# Side-chain changes in a minibinder against a SpoIIAA-like protein

The target is a SpoIIAA-like protein from Pontibacter.

Target sequence: MKSPPYFKLSYNPAQDFISSRWLRVGNSAEYRQALVDTCKQLHKSNAMGWLVDFSRMTSPDMRDQNWTLDLLTQSLPHTKLRKLAVVLPDDLFLEVAVERVRDGLLNVSNINLQIAQFSDSSAAKHWLVSDNDPCEGLFRNAS

Starting binder sequence: MSEEEREEEIRMLERFLRFLESQLNYLKEEFAEAPPSPHEIRSYNRLFSKYDRVLEKLKEAERQQ

The two are predicted to dock like this:
């Protein structure tokens, strides 16, 4: 299947992470399909890291936020994912949506995941490939 | 800061407050249908704290006009 024009999904086997990036804002159907495809790749690849780049995205509405949390809660326990790095633009509305979904995921008992947020994809990649660096300079939303 | 820049900041803060208020109301309606878990209460309280902080920023911006 060819990649859609709004979303790029790839696997880095050498560093063991899935990279997903929005190329433009998608509508609800595009948003949901992209996340379903990502979960399929996380399962297929057994990747332990996921870099999601929201630099070109705006906040999903409350229904899509709830749907996202439900999807990830059902899907992630069946993957090997341990670290999720989120690249966020300076967008207050998107930040609220990301924080809400993050907080929900970190409260699910059968998911063991560290989530960190970054303004820069280079910093996000560095954290993903590190061996759980004890430095506390990163975002404190993984516990 | 120019008056035009201050007025635009006020409009942005008002828009963001309306957005946060709509999120809080959505959650309150969900809680009325099913009692919230401790996690959902914490999430609500964090969102409400953000609302309060943005409201204080708006009040400060309005005082400087």

None of these binders has been made or assayed, so every structure and binding outcome is a prediction.

1. The change R46->K, in the binder's second helix, is favored by the calculation over the starting design. R46 rests against target D103 and forms a salt bridge with it, whereas K46 pairs with both E99 and D103. Sharing the positive charge between these acids appears to outweigh the closeness of the target's like-charged R102 and the loss of a hydrogen bond from binder E30 to target N66. This variant becomes the current lead.

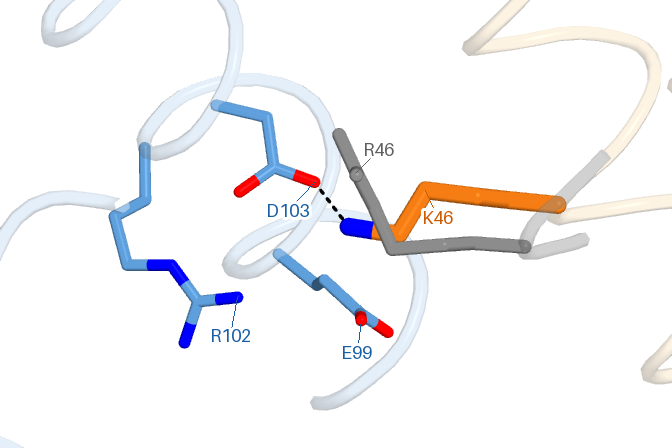
R46->K beside target E99, R102 and D103, with the old side chain in gray, the new one in orange and target residues in blue. Throughout, dashed lines are the polar contacts of just the one model drawn; only those that persist from model to model count as bonds in the text.

2. Together, S43->W and L47->W in the second helix are strongly disfavored by the calculation. In the current lead, S43 only grazes target R100, and L47 only grazes target V96. With tryptophan at both positions, the binder has no reliable placement on the target. Light contact need not mean spare room, and one or both indole rings may be too bulky. Neither change is kept.

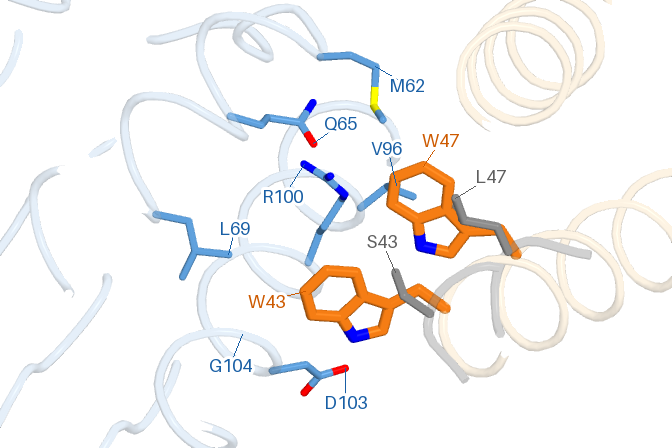
S43->W and L47->W, with target residues including L69, V96, R100 and D103.

3. The calculation disfavors Q23->R in the first helix combined with the reversion K46->R. Q23 lies against target M62, while R23 forms a salt bridge with target D103 in a different binding orientation. Binder position 46 gives up its bridges to E99 and D103 and merely brushes target N141. The new arginine may be competing for D103, although the effects of the changes cannot be separated. The current lead stands.

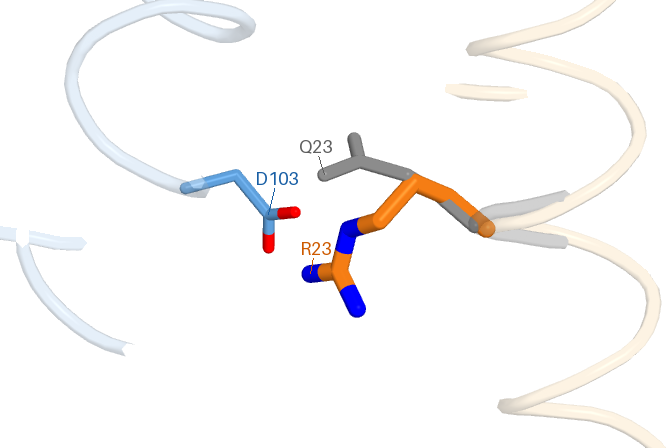
Q23->R near target D103, with the earlier binder superimposed on the new pose.

4. Made alone, Y26->M in the first helix is strongly disfavored and is dropped. The tyrosine lies against target M62 and R63, and with methionine in its place no dependable complex is predicted. Methionine is hydrophobic, but it is also narrow and flexible, and it probably cannot replace the broad, rigid surface that the ring offers these side chains.

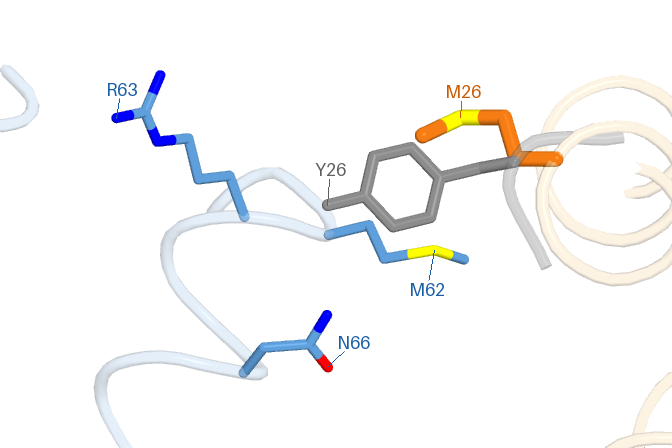
Y26->M beside target M62, R63 and N66.

5. Pairing R15->L in the first helix with R42->E in the second is disfavored by the calculation. R15 packs against target F93, which the shorter leucine hardly reaches. R42 has only a glancing contact with target N107, and E42 holds no consistent contact at all. The cost could come from reduced cover of F93, from an acid placed near target D103, or from both. The current lead is unchanged.

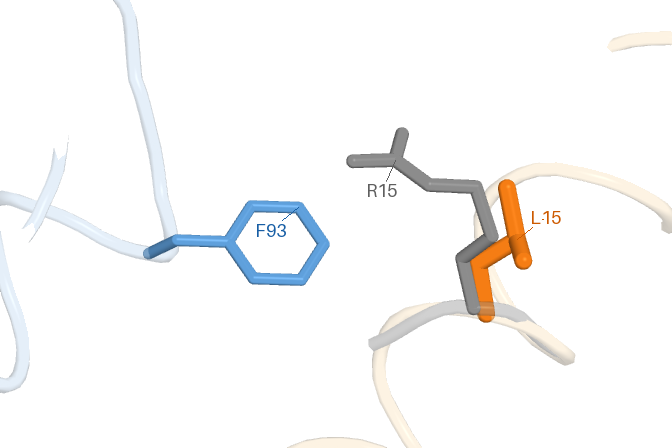
R15->L beside target F93.

6. The calculation strongly disfavors F19->Y in the first helix, so F19 stays. The phenylalanine sits against target F93 and V96, and the tyrosine variant cannot be placed with confidence. Since the side chains differ only by a hydroxyl, the likely explanation is that this nonpolar patch has no room for the extra group or cannot repay the cost of removing it from water.

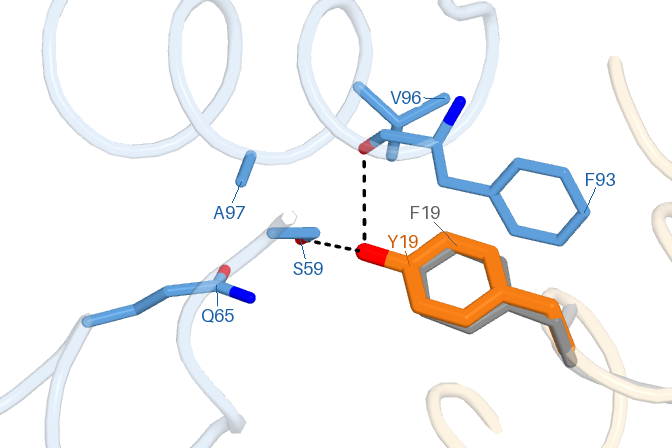
F19->Y with target S59, Q65, F93, V96 and A97.

7. The combination of Q23->N and R42->L is strongly favored and becomes the current lead. N23 keeps the contact with target M62 using a shorter amide, and L42 settles against target D103, where R42 only skimmed N107. Elsewhere, binder Y26 gains a hydrogen bond to target N66, while binder H39 leaves N107 to meet target L69 and hydrogen-bond to the backbone of R100. These gains suggest that both helices seat better, though neither change can be credited alone.

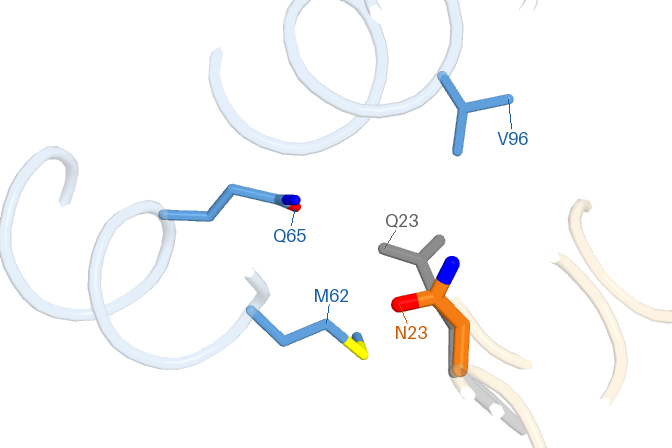
Q23->N with target M62, Q65 and V96.

8. F19->S with N23->M, both in the first helix, is strongly disfavored relative to the current lead. Beforehand, F19 covers target F93 and V96, and N23 touches target M62. Afterwards, no trustworthy binding arrangement emerges. Exchanging a phenyl ring for a small polar group plausibly strips away needed hydrophobic surface, but the methionine may also contribute. Both changes are discarded.

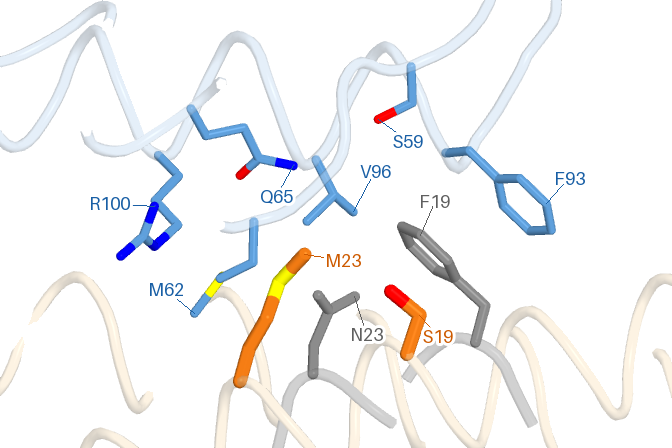
F19->S and N23->M, with target residues including M62, F93 and V96.

9. The single change H39->L, in the second helix, is strongly disfavored by the calculation. H39 nestles among target L69, R100, D103 and G104 and hydrogen-bonds to the backbone of R100 and G104. Leucine retains only the contact with G104. The site seems to suit a flat ring whose nitrogens can engage the target's main chain, which an aliphatic side chain cannot do. H39 is retained.

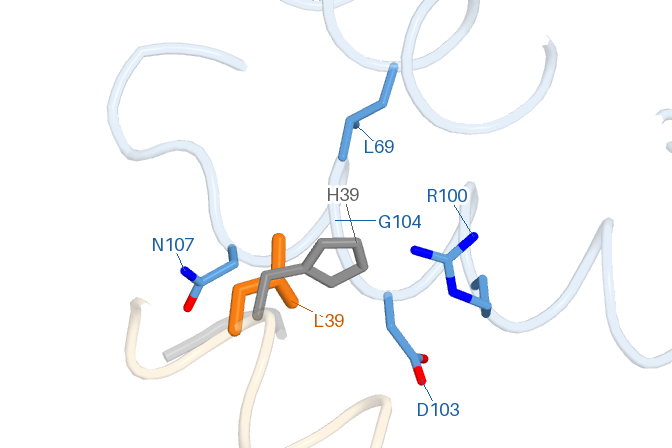
H39->L among target L69, R100, D103, G104 and N107.

10. F19->Q is strongly disfavored, leaving the current lead in place. The ring that lay against target F93 and V96 gives way to a flexible amide, and the binder's position becomes uncertain. Glutamine has comparable reach, but its polar end is presumably a poor partner for aromatic and aliphatic side chains.

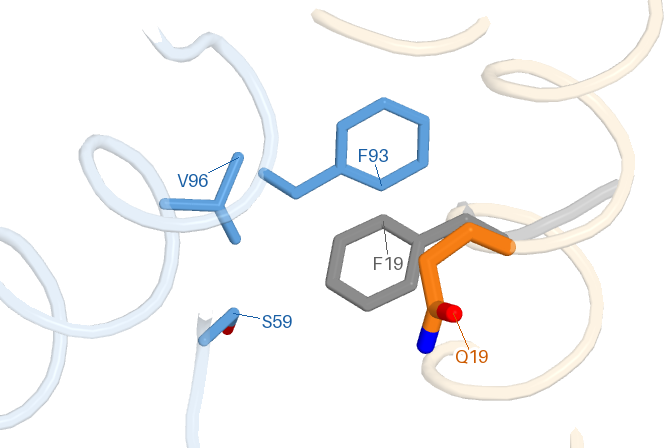
F19->Q near target S59, F93 and V96, with the variant superimposed on the earlier design's pose.

11. The calculation strongly disfavors F16->I in the first helix together with K50->E in the second. F16 spans target L92, F93 and V96, while K50 leans on V96 and forms a salt bridge with target E99. The variant yields no reliable complex and is set aside. Either change could be responsible, since isoleucine offers less surface than the ring and glutamate would face a like charge.

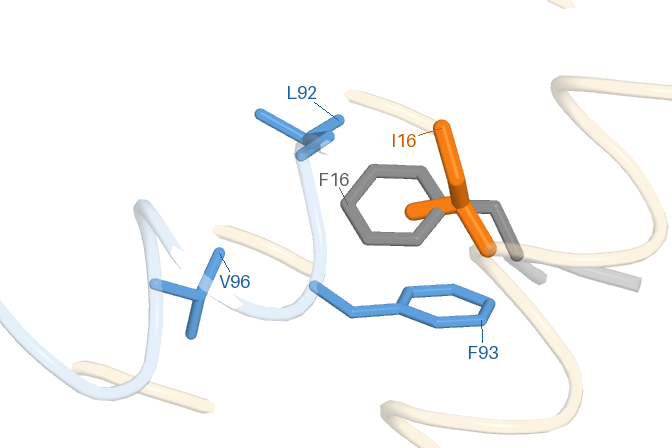
F16->I beside target L92, F93 and V96.

12. R15->I and N23->M, made together, are strongly disfavored and are not carried forward. The local contacts do not explain this: I15 still touches target F93, and M23 keeps target M62 while adding V96. The losses appear on the binder's second helix, where L42 parts from target D103 and K46 loses its packing and salt bridge with target E99. A changed fit along the first helix may be displacing the second.

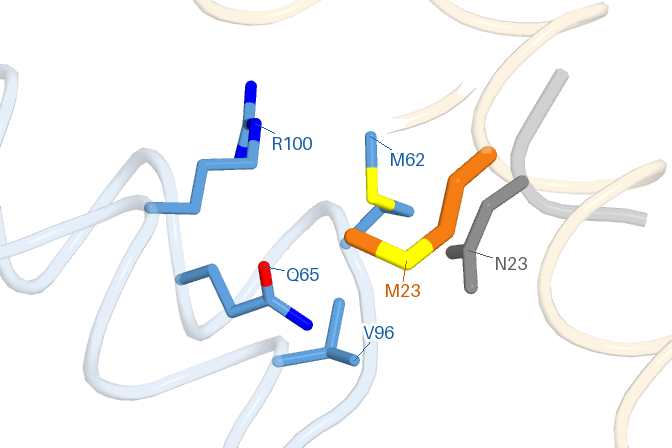
N23->M with target M62, Q65, V96 and R100.

13. F19->L is strongly disfavored by the calculation, and the current lead keeps its phenylalanine. Leucine preserves the nonpolar character of the side chain facing target F93 and V96, yet the binder has no well-defined placement. Taken with the tyrosine and glutamine results, this suggests that the site depends on the size and flat shape of an unsubstituted phenyl ring as well as on hydrophobicity.

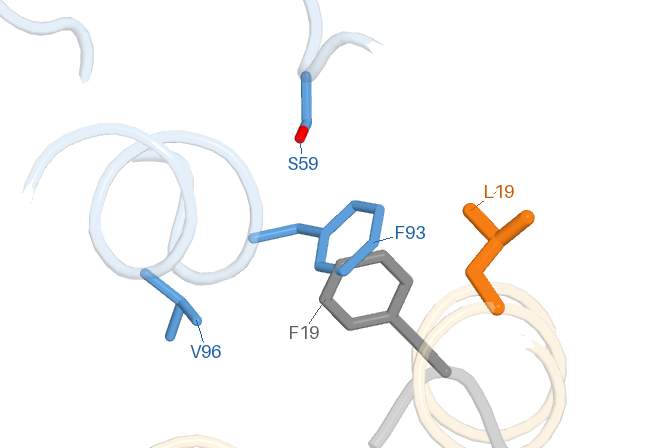
F19->L beside target S59, F93 and V96.

14. Combining N23->E with the reversion L42->R is strongly disfavored. In the current lead, N23 meets target M62 and L42 meets target D103, whereas the variant cannot be positioned reliably. Glutamate would bring a charge against a nonpolar methionine, and arginine may undo the seating gained in trial 7. Earlier designs do form a predicted complex with R42, which casts suspicion on the glutamate without isolating it. Neither change is adopted.

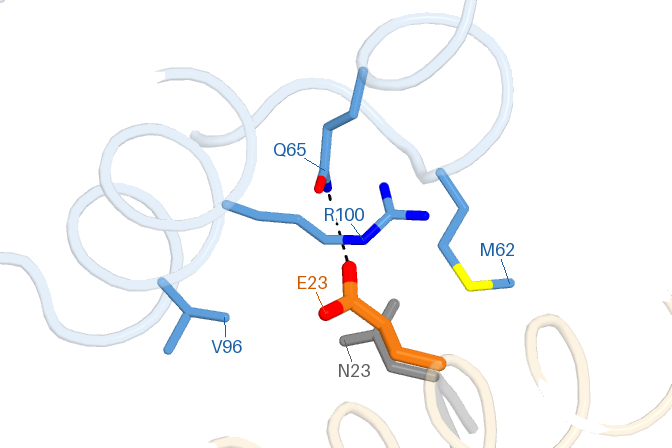
N23->E with target M62, Q65, V96 and R100.

15. The calculation strongly disfavors N23->D paired with S43->P. N23 contacts target M62, and in the current lead S43 both rests on and hydrogen-bonds to target R100. No dependable arrangement remains after the changes. Proline removes the serine hydroxyl and tends to distort a helix, while aspartate puts a charge on a side chain of asparagine's size. Either could account for the outcome, and the current lead stands.

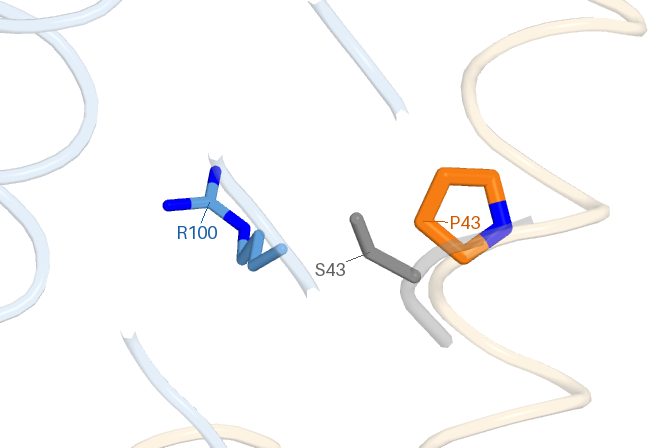
S43->P near target R100, with the variant superimposed on the earlier design's pose.

16. M12->Y with N23->H, both in the first helix, is disfavored and is not kept. M12 touches only target L92, whereas Y12 also reaches F93 and hydrogen-bonds to the L92 backbone. H23 keeps target M62 and adds a hydrogen bond to Q65, and binder F19 gains target S59. However, binder H39, S43 and K46 lose their packing against target L69, R100 and E99, respectively. As in trial 12, gains along the first helix seem to come at the second helix's expense.

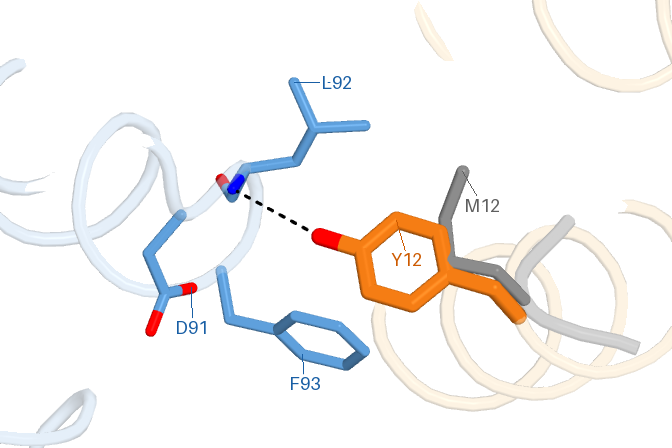
M12->Y beside target D91, L92 and F93.

17. M12->L in the first helix and E40->N in the second are together favored by the calculation, and the variant becomes the current lead. L12 keeps the methionine's contact with target L92 and extends it to F93. E40 has no stable partner on the target, while N40 hydrogen-bonds to target R100. Fuller hydrophobic cover and the new polar contact may both help, but their contributions are not separated.

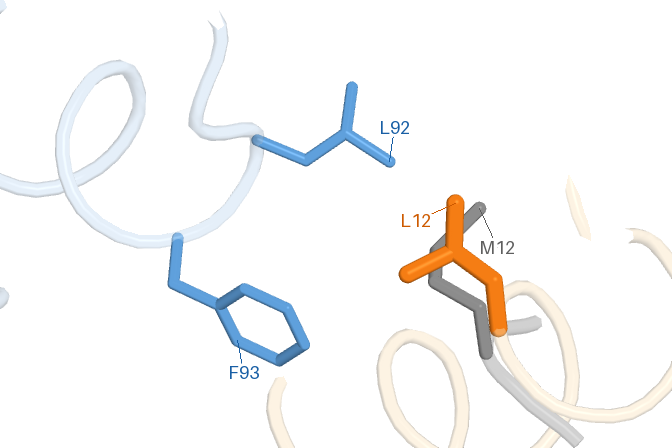
M12->L beside target L92 and F93.

The best design overall is the product of trial 17. It carries M12->L, Q23->N, E40->N, R42->L and R46->K, is strongly favored by the calculation over the starting design, and has a confidently predicted interface.

Final binder sequence: MSEEEREEEIRLLERFLRFLESNLNYLKEEFAEAPPSPHNILSYNKLFSKYDRVLEKLKEAERQQ

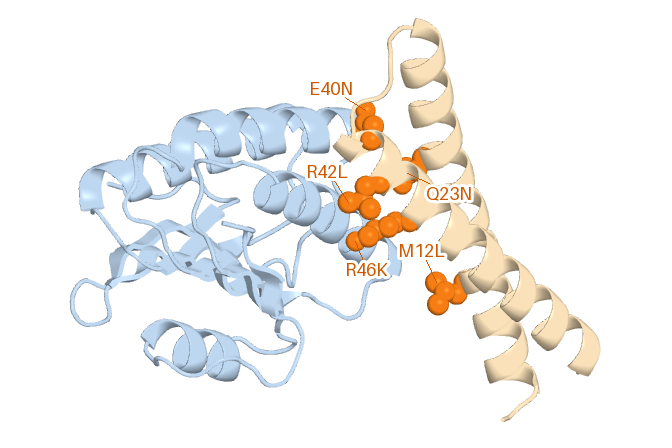
The whole final complex, with the target in pale blue, the binder in pale orange and the side chains that differ from the start as orange spheres.

Along the binder's first helix, the predictions favor nonpolar cover of target L92, F93 and V96, supplied by L12, F16, F19 and the long stem of R15. The clearest preference is for phenylalanine at position 19, where tyrosine, glutamine and leucine are each strongly disfavored. Around target M62, the favored design has binder N23, Y26 and L27, with the tyrosine also reaching target R63 and N66. A small neutral amide appears to suit position 23, although every change there comes with a second one.

Along the second helix, the predictions favor more polar chemistry. Binder H39 hydrogen-bonds to the target backbone at R100 and G104, the small polar N40 and S43 engage target R100, and L42 lies against target D103. Binder K46 pairs with target E99 and D103, and K50 also pairs with E99.

The predictions argue most directly against the replacements tried at binder F19, Y26 and H39. Paired changes add more tentative warnings against shrinking R15 or F16, charged or larger residues at position 23, tryptophan at 43 and 47, proline at 43, and acids at 42 or 50. Extra contacts on the first helix are not expected to improve binding when they come with lost contacts on the second.